An arginine reaching out from a helix marks this site on CbpM, a putative chaperone-modulator protein from Legionella jordanis. Around it, leucines lie among charged side chains, and the binder facing them is a nanobody.

Target sequence: MTRENKESGVLEGEDFFYLSLQQVSCSFGVSEKIIFDILDEGIVETQFNENKELQFDSEAIGRIRMVLRLHQDLGVNFPGAALALQLLQEIERLENLLSQK

Starting nanobody: EVQLQASGGGLVQAGGSLRLSCAASRSISRANFNGWYRQAPGKQRELVASILLPDLFYYPDSVKGRFAISRDNAENTVYLQMNSLKPEDTAVYYCNTIDSSGREFWGQGTQVTVSS

Predicted complex (target, then binder):
Amino acid sequence: MTRENKESGVLEGEDFFYLSLQQVSCSFGVSEKIIFDILDEGIVETQFNENKELQFDSEAIGRIRMVLRLHQDLGVNFPGAALALQLLQEIERLENLLSQK
Amino acid sequence: EVQLQASGGGLVQAGGSLRLSCAASRSISRANFNGWYRQAPGKQRELVASILLPDLFYYPDSVKGRFAISRDNAENTVYLQMNSLKPEDTAVYYCNTIDSSGREFWGQGTQVTVSS
């Protein structure tokens, strides 16, 4: 019954895991409210476990890390950090297309 | 796995200069963020220089005009040139990189000591 899950690879690697809201908050040293403020910008896909609790995969954690770096260390507000993250991702996409030539 | 090696620290008199290096063990293509942080005993780690892709530089007022970050992609190395050093610049200096996937790497610290 899990053949499709194995093919999709959700739990296939030992590096793949989820953090709870509390674990993310503690790991980054910020309140859960700040994590919610970041989620409200719409740049992190929200996921829920079987108990309807927030969970965060490695991609979500990486996006949160970048937002917090821009906010805390460079003084960018959350809407600006979300915009910067989208533009950085677009730069990567365009550079990958150019390298294919 | 990518490892960052920070070096170039040492003892220097006030007014002197040092150049720190942060070498990556292999290429970190398209790093979104490169930074140098410092931490003095009993204090929180603070950012002293950064490059945000493509070439947006940032320095806090405490070091602006005295410190300069640069990147050499051919050598996989990020530098921090520190001029006009003051005793309050004494700290362990750490380099940091965030790649395009949001993965973070830290170098081990290099001690900078500025004597009066």

Numbering runs sequentially along each chain, not by an antibody scheme. That arginine is the target's R69, and it initially meets the nanobody's F33, Y37, N96, I98 and E104. Structures and outcomes alike are computed rather than measured, with each mutation's effect inferred from how a prediction rates the interface.

Problem: What follows from L to M at position 52 in CDR2, together with G to D at position 102 in CDR3?

Solution: The variant ranks far lower, leaving the starting design as the running best. Originally, L52 rests against the target's L70, and the G102 backbone hydrogen-bonds to the target's R65. The mutated nanobody cannot be placed reliably, so contacts cannot show which mutation is responsible.

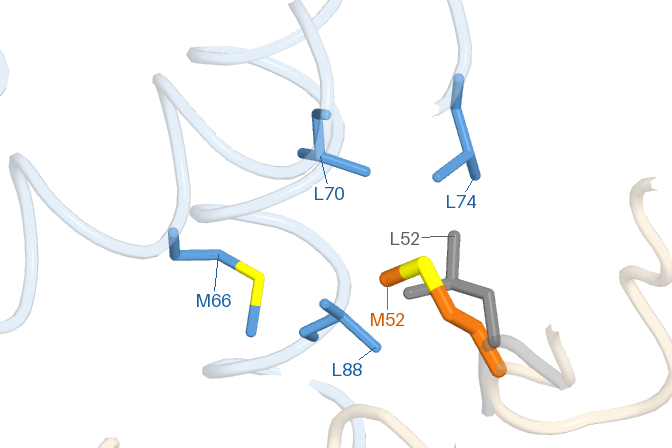
L to M at position 52 near target M66, L70, L74 and L88, with the old side chain gray, the new one orange and target residues blue. Each close-up shows one of several predicted models, with close polar atoms joined by dashes; the text follows the consensus of the predictions, so the two can differ.

Problem: How does P to K at position 54, in CDR2, fare?

Solution: It is predicted to impair binding and is dropped. Neither residue keeps a lasting contact with the target, so contacts do not explain this result.

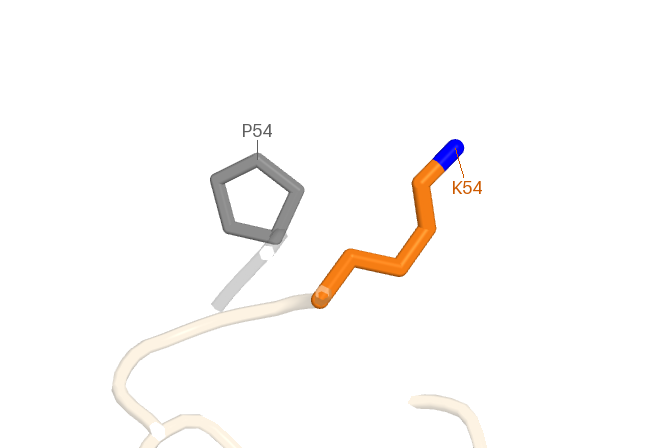
P to K at position 54, with the old binder overlaid on the new pose and no target residue close enough to draw.

Problem: What does L to V at position 53, in CDR2, do?

Solution: The ranking hardly moves, and L53 stays. Leucine touches the target's I91, while valine touches both I91 and L88, suggesting that either hydrophobic side chain suits this patch.

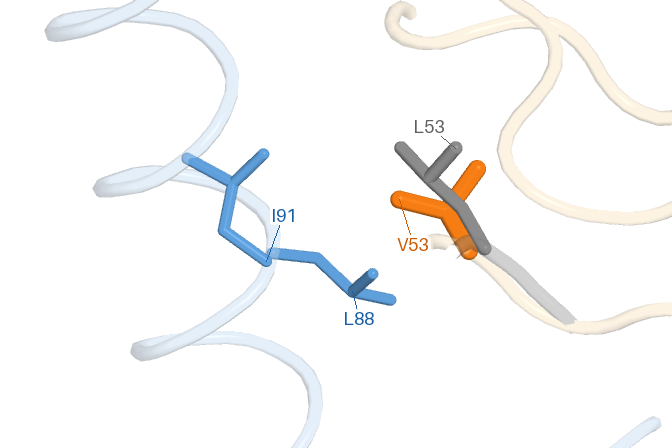
L to V at position 53, beside target L88 and I91.

Problem: What about F to L at position 33 in CDR1, with Y to N at position 58 in CDR2?

Solution: The pair is predicted to improve binding and becomes the running best. F33 lay against the target's R69, whereas L33 also reaches L70, D73 and L74. N58 keeps tyrosine's contact with the target's L74 and adds a hydrogen bond to the D73 backbone.

The nanobody also shifts, so that its S29 and the backbone of its R30 hydrogen-bond to the target's E95, while its E104 loses a salt bridge to the target's R65. Smaller side chains may allow a closer fit, though neither mutation can be credited alone.

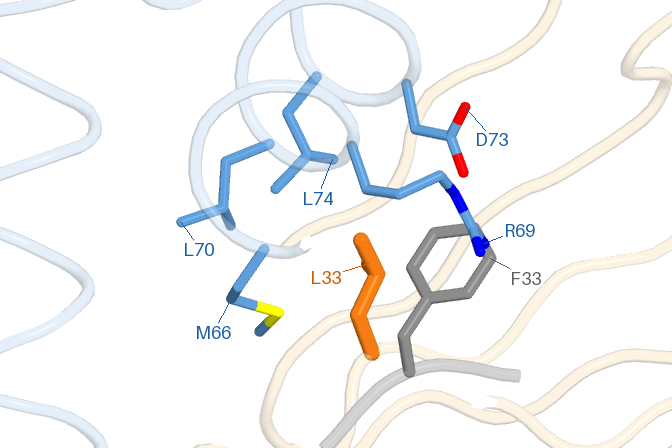
F to L at position 33, among target M66, R69, L70, D73 and L74.

Problem: What is the effect of L to E at position 52, in CDR2?

Solution: It is expected to reduce affinity sharply, so L52 remains. In the running best, this leucine lies against the target's L74 and L88. Glutamate keeps L74 but brings its negative charge close to the target's D73. Repulsion and poorer hydrophobic packing probably both contribute.

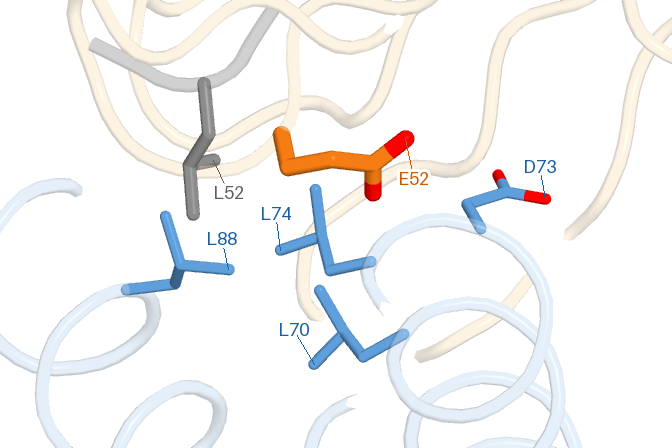
L to E at position 52, with target L70, D73, L74 and L88.

Problem: How does L to A at position 33 in CDR1 combine with S to R at position 100 in CDR3?

Solution: The combination is predicted to be very harmful and is discarded. Beforehand, L33 sits among the target's R69, L70, D73 and L74, and S100 meets the target's L88, Q89 and E92. Afterward, no dependable pose emerges. Alanine might leave a gap, or arginine might crowd its neighbors, but both are guesses.

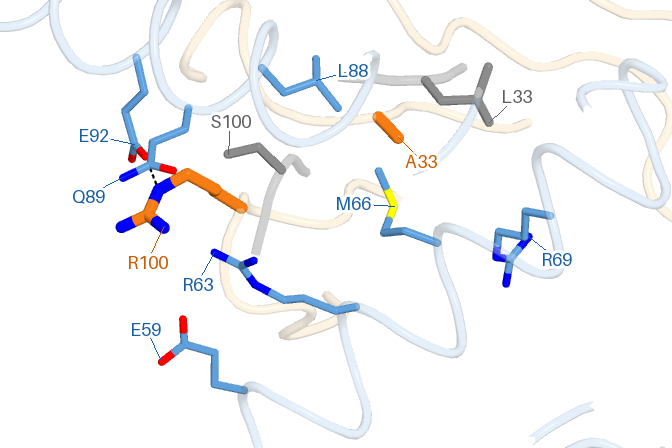
S to R at position 100 and L to A at position 33, with target residues including M66, R69, L88, Q89 and E92.

Problem: What happens with S to V at position 100, in CDR3?

Solution: Valine is predicted to boost binding and is carried forward. Serine touched the target's L88 and Q89 and made hydrogen bonds with Q89 and E92. Valine gives up those bonds but keeps the packing. Beside a target leucine, nonpolar surface may be worth more than hydrogen bonds that water could also supply.

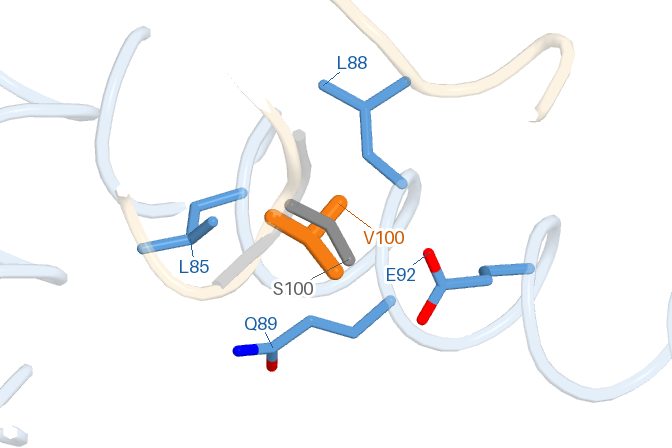
S to V at position 100, near target L85, L88, Q89 and E92.

Problem: Where does S to L at position 29, in CDR1, rank?

Solution: It ranks far lower, and S29 is retained. Serine hydrogen-bonds to the target's E95, whereas leucine has no hydroxyl and leans on the target's E92 instead. The nanobody's L33 also loses touch with the target's D73. This acidic stretch seems to prefer a small polar partner at position 29.

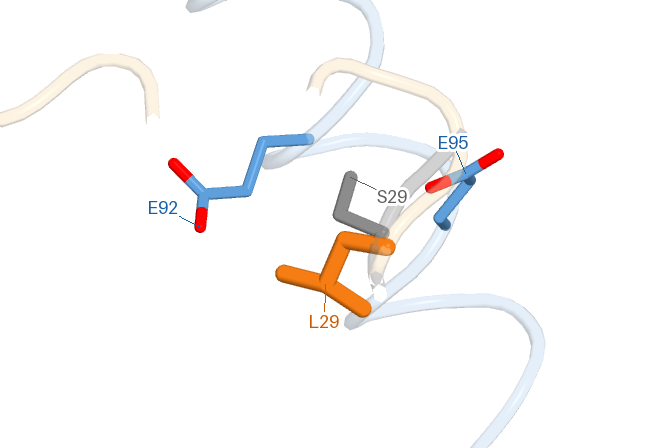
S to L at position 29, beside target E92 and E95.

Problem: What comes of R to Y at position 30 in CDR1, plus I to W at position 98 in CDR3?

Solution: Together they are predicted to diminish binding greatly, and neither is kept. Y30 preserves the backbone hydrogen bond to the target's E95 but loses the salt bridge. W98 meets the target's R65, M66 and R69 just as isoleucine did, yet the nanobody's N96 loses its hydrogen bond to R69. Tryptophan's bulk may disturb nearby contacts, although its effect is not isolated.

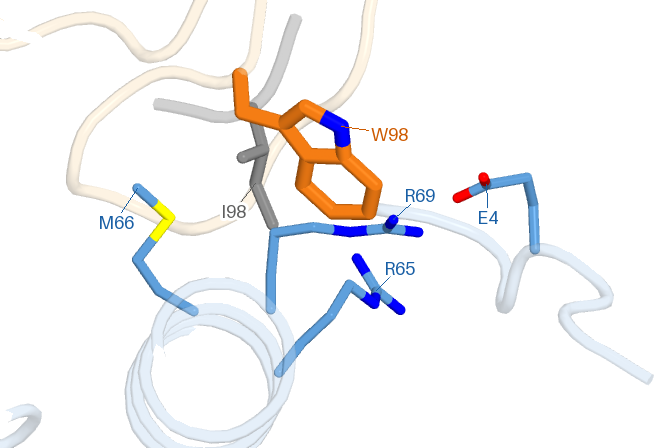
I to W at position 98, with target E4, R65, M66 and R69.

Problem: A variant combines R to L at position 30 in CDR1, L to I at position 56 in CDR2, and, in CDR3, S to R at position 101 and E to D at position 104. How does it fare?

Solution: It is expected to enhance affinity and becomes the running best. S101 only grazed the target's G62 and R63, but R101 forms a salt bridge with the target's E92. I56 settles against the target's L74, which leucine merely brushed. L30 trades its salt bridge with the target's E95 for packing and keeps the backbone bond, while D104 preserves glutamate's contacts with the target's R65 and R69. The new charge pair is a plausible contributor, but the credit belongs to the whole set.

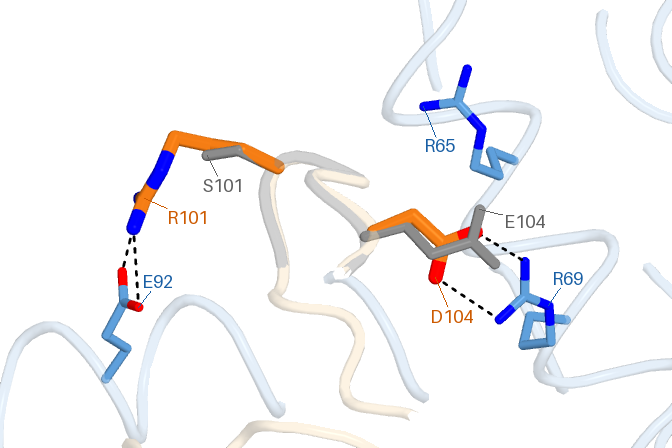
E to D at position 104 and S to R at position 101, with target R65, R69 and E92.

Problem: What does A to M at position 31, in CDR1, do?

Solution: The mutation is predicted to be harmful, so A31 stays. Alanine touches the target's L88, and methionine extends to I91 as well. However, the nanobody's L53 loses that same I91, and its S29 and L30 lose their hydrogen bonds to the target's E95. The longer side chain apparently gains contact at its neighbors' expense.

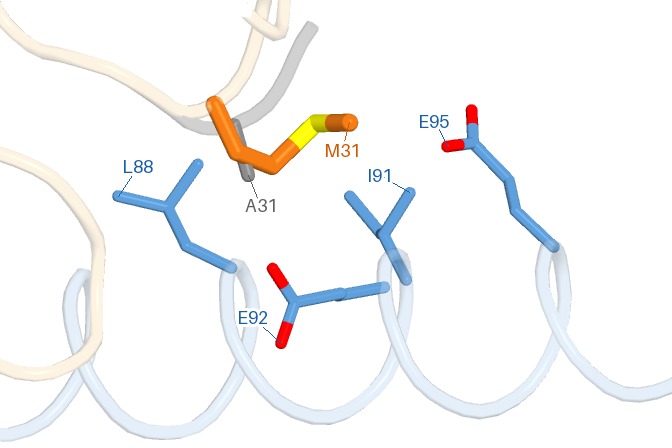
A to M at position 31, near target L88, I91, E92 and E95.

Problem: What follows from L to F at position 33 in CDR1, with N to L at position 58 in CDR2?

Solution: This variant ranks much lower and is set aside. Of leucine's target partners, F33 keeps L74 but loses R69 and L70. L58 still touches the target's L74, but its side chain cannot replace asparagine's hydrogen bond to the D73 backbone. The nanobody's S50 loses its bond to that backbone too. Either mutation, or both, could be responsible.

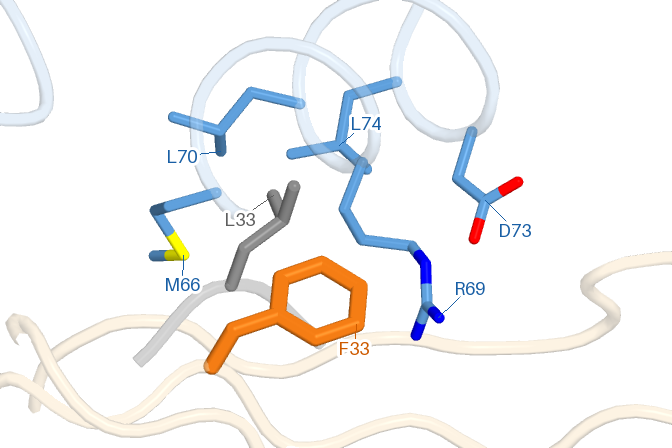
L to F at position 33, among target M66, R69, L70, D73 and L74.

Problem: How does I to T at position 56, in CDR2, compare?

Solution: It is predicted to be harmless but no real gain, and I56 remains. Isoleucine rests on the target's L74, which the smaller, more polar threonine scarcely reaches. This particular contact therefore seems to matter little.

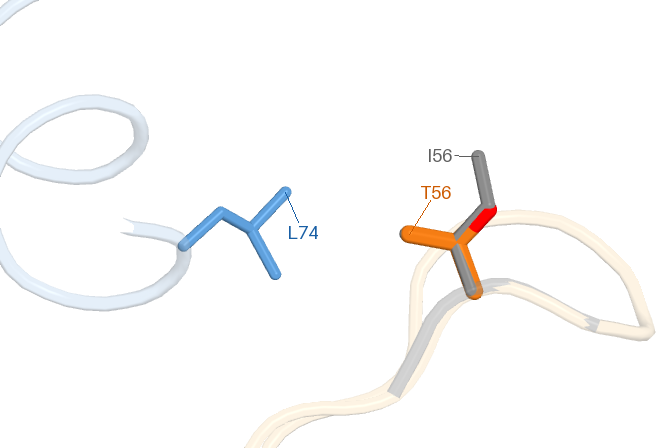
I to T at position 56, beside target L74.

Problem: What about L to W at position 52 in CDR2, with V to F at position 100 in CDR3?

Solution: The pair is predicted to impair binding severely and is dropped. W52 keeps leucine's target partners, L74 and L88, and adds M66, R69, L70 and a hydrogen bond to D73. Meanwhile, the nanobody's L33 loses the target's L70 and L74. F100 gives up valine's hold on the target's L85 and L88, lying against Q89 and E92. The large rings may displace better-fitting contacts, so touching more residues is no guarantee.

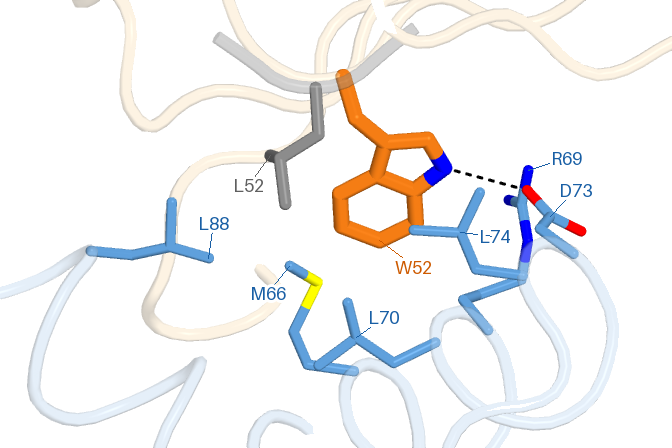
L to W at position 52, with target M66, R69, L70, D73, L74 and L88.

Problem: CDR2 receives I to V at position 56 and N to M at position 58, while CDR3 receives I to M at position 98 and R to V at position 101. What results?

Solution: Affinity is expected to fall steeply, and the running best stands. V56 slips off the target's L74, M58 loses the hydrogen bond to the target's D73 backbone, and V101 cannot form the salt bridge with the target's E92. M98 keeps isoleucine's partners. The lost polar links are reasonable suspects, though this variant cannot separate the causes.

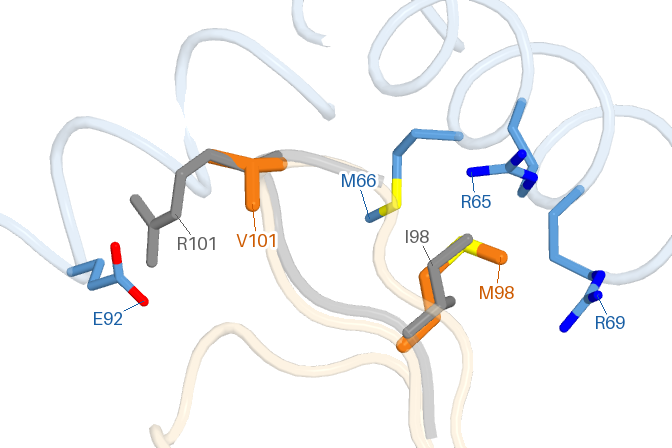
I to M at position 98 and R to V at position 101, with target R65, M66, R69 and E92.

Problem: Within CDR2, what is the effect of L to G at position 52 and L to P at position 53?

Solution: The variant ranks lower, so both leucines stay. L52 lay against the target's L74 and L88, whereas glycine only skims L74. P53 retains the target's L88 but loses I91. Thinner hydrophobic cover may explain the decline, as might an altered loop shape.

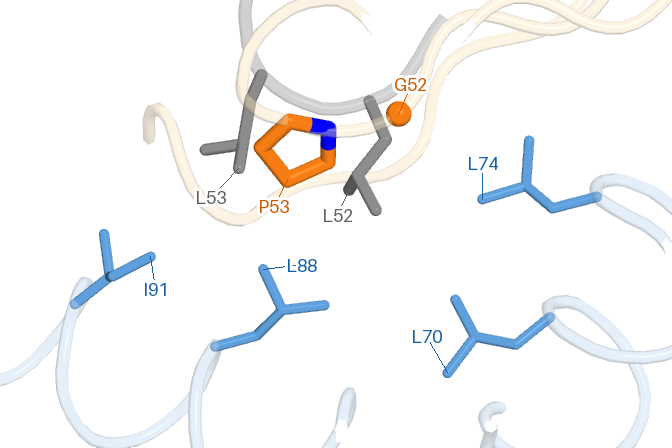
L to G at position 52 and L to P at position 53, near target L70, L74, L88 and I91.

Problem: What happens with P to E at position 54 in CDR2 and D to N at position 99 in CDR3?

Solution: Predicted binding is essentially unchanged, and the mutations are not adopted. Position 54 has no stable target contact before or after, and both residues at position 99 only brush the target's M66, which fits a neutral result.

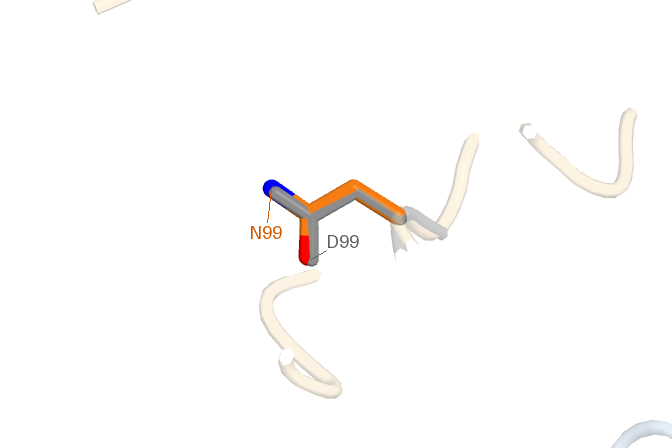
D to N at position 99, with no target residue close enough to draw.

The overall best is the variant that introduces L30, I56, R101 and D104 on top of L33, N58 and V100. It ranks far higher than the starting design, and its interface is predicted with confidence.

Final nanobody: EVQLQASGGGLVQAGGSLRLSCAASRSISLANLNGWYRQAPGKQRELVASILLPDIFNYPDSVKGRFAISRDNAENTVYLQMNSLKPEDTAVYYCNTIDVRGRDFWGQGTQVTVSS

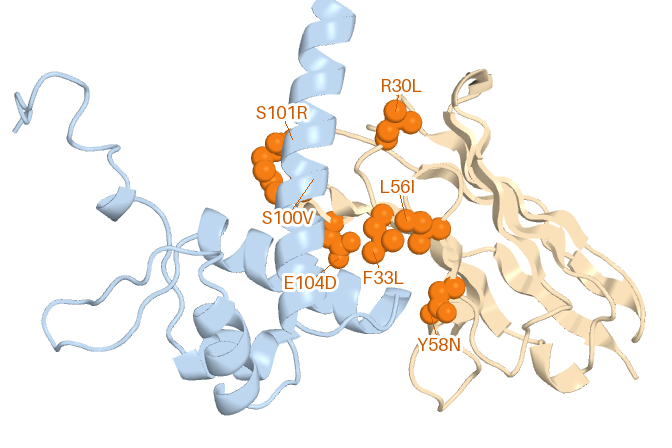
The whole final complex, with the target pale blue, the binder pale orange and side chains that differ from the start as orange spheres.

The predictions favor medium-sized aliphatic side chains over the target's hydrophobic surface. The binder's L33 and L52 together cover the target's L70, L74 and L88, its V100 meets L85 and L88, and its I98 lies along R65, M66 and R69. Leucine or valine serves at binder position 53, position 31 does better small, and position 56 tolerates threonine.

Around that core, the favored design supplies matched polar partners: S29 for the target's E95, Y37, S50 and N58 for the target's D73, R101 for the target's E92, and N96 and D104 for the target's R69. Among these, only S29 is tested by a lone mutation.

The predictions argue against negative charge at binder position 52, leucine at 29, methionine at 31 and lysine at 54. Less certainly, because these mutations come in combinations, they also discourage aromatic rings at 33, 52, 98 and 100, very small residues at 33 and 52, and nonpolar replacements for N58.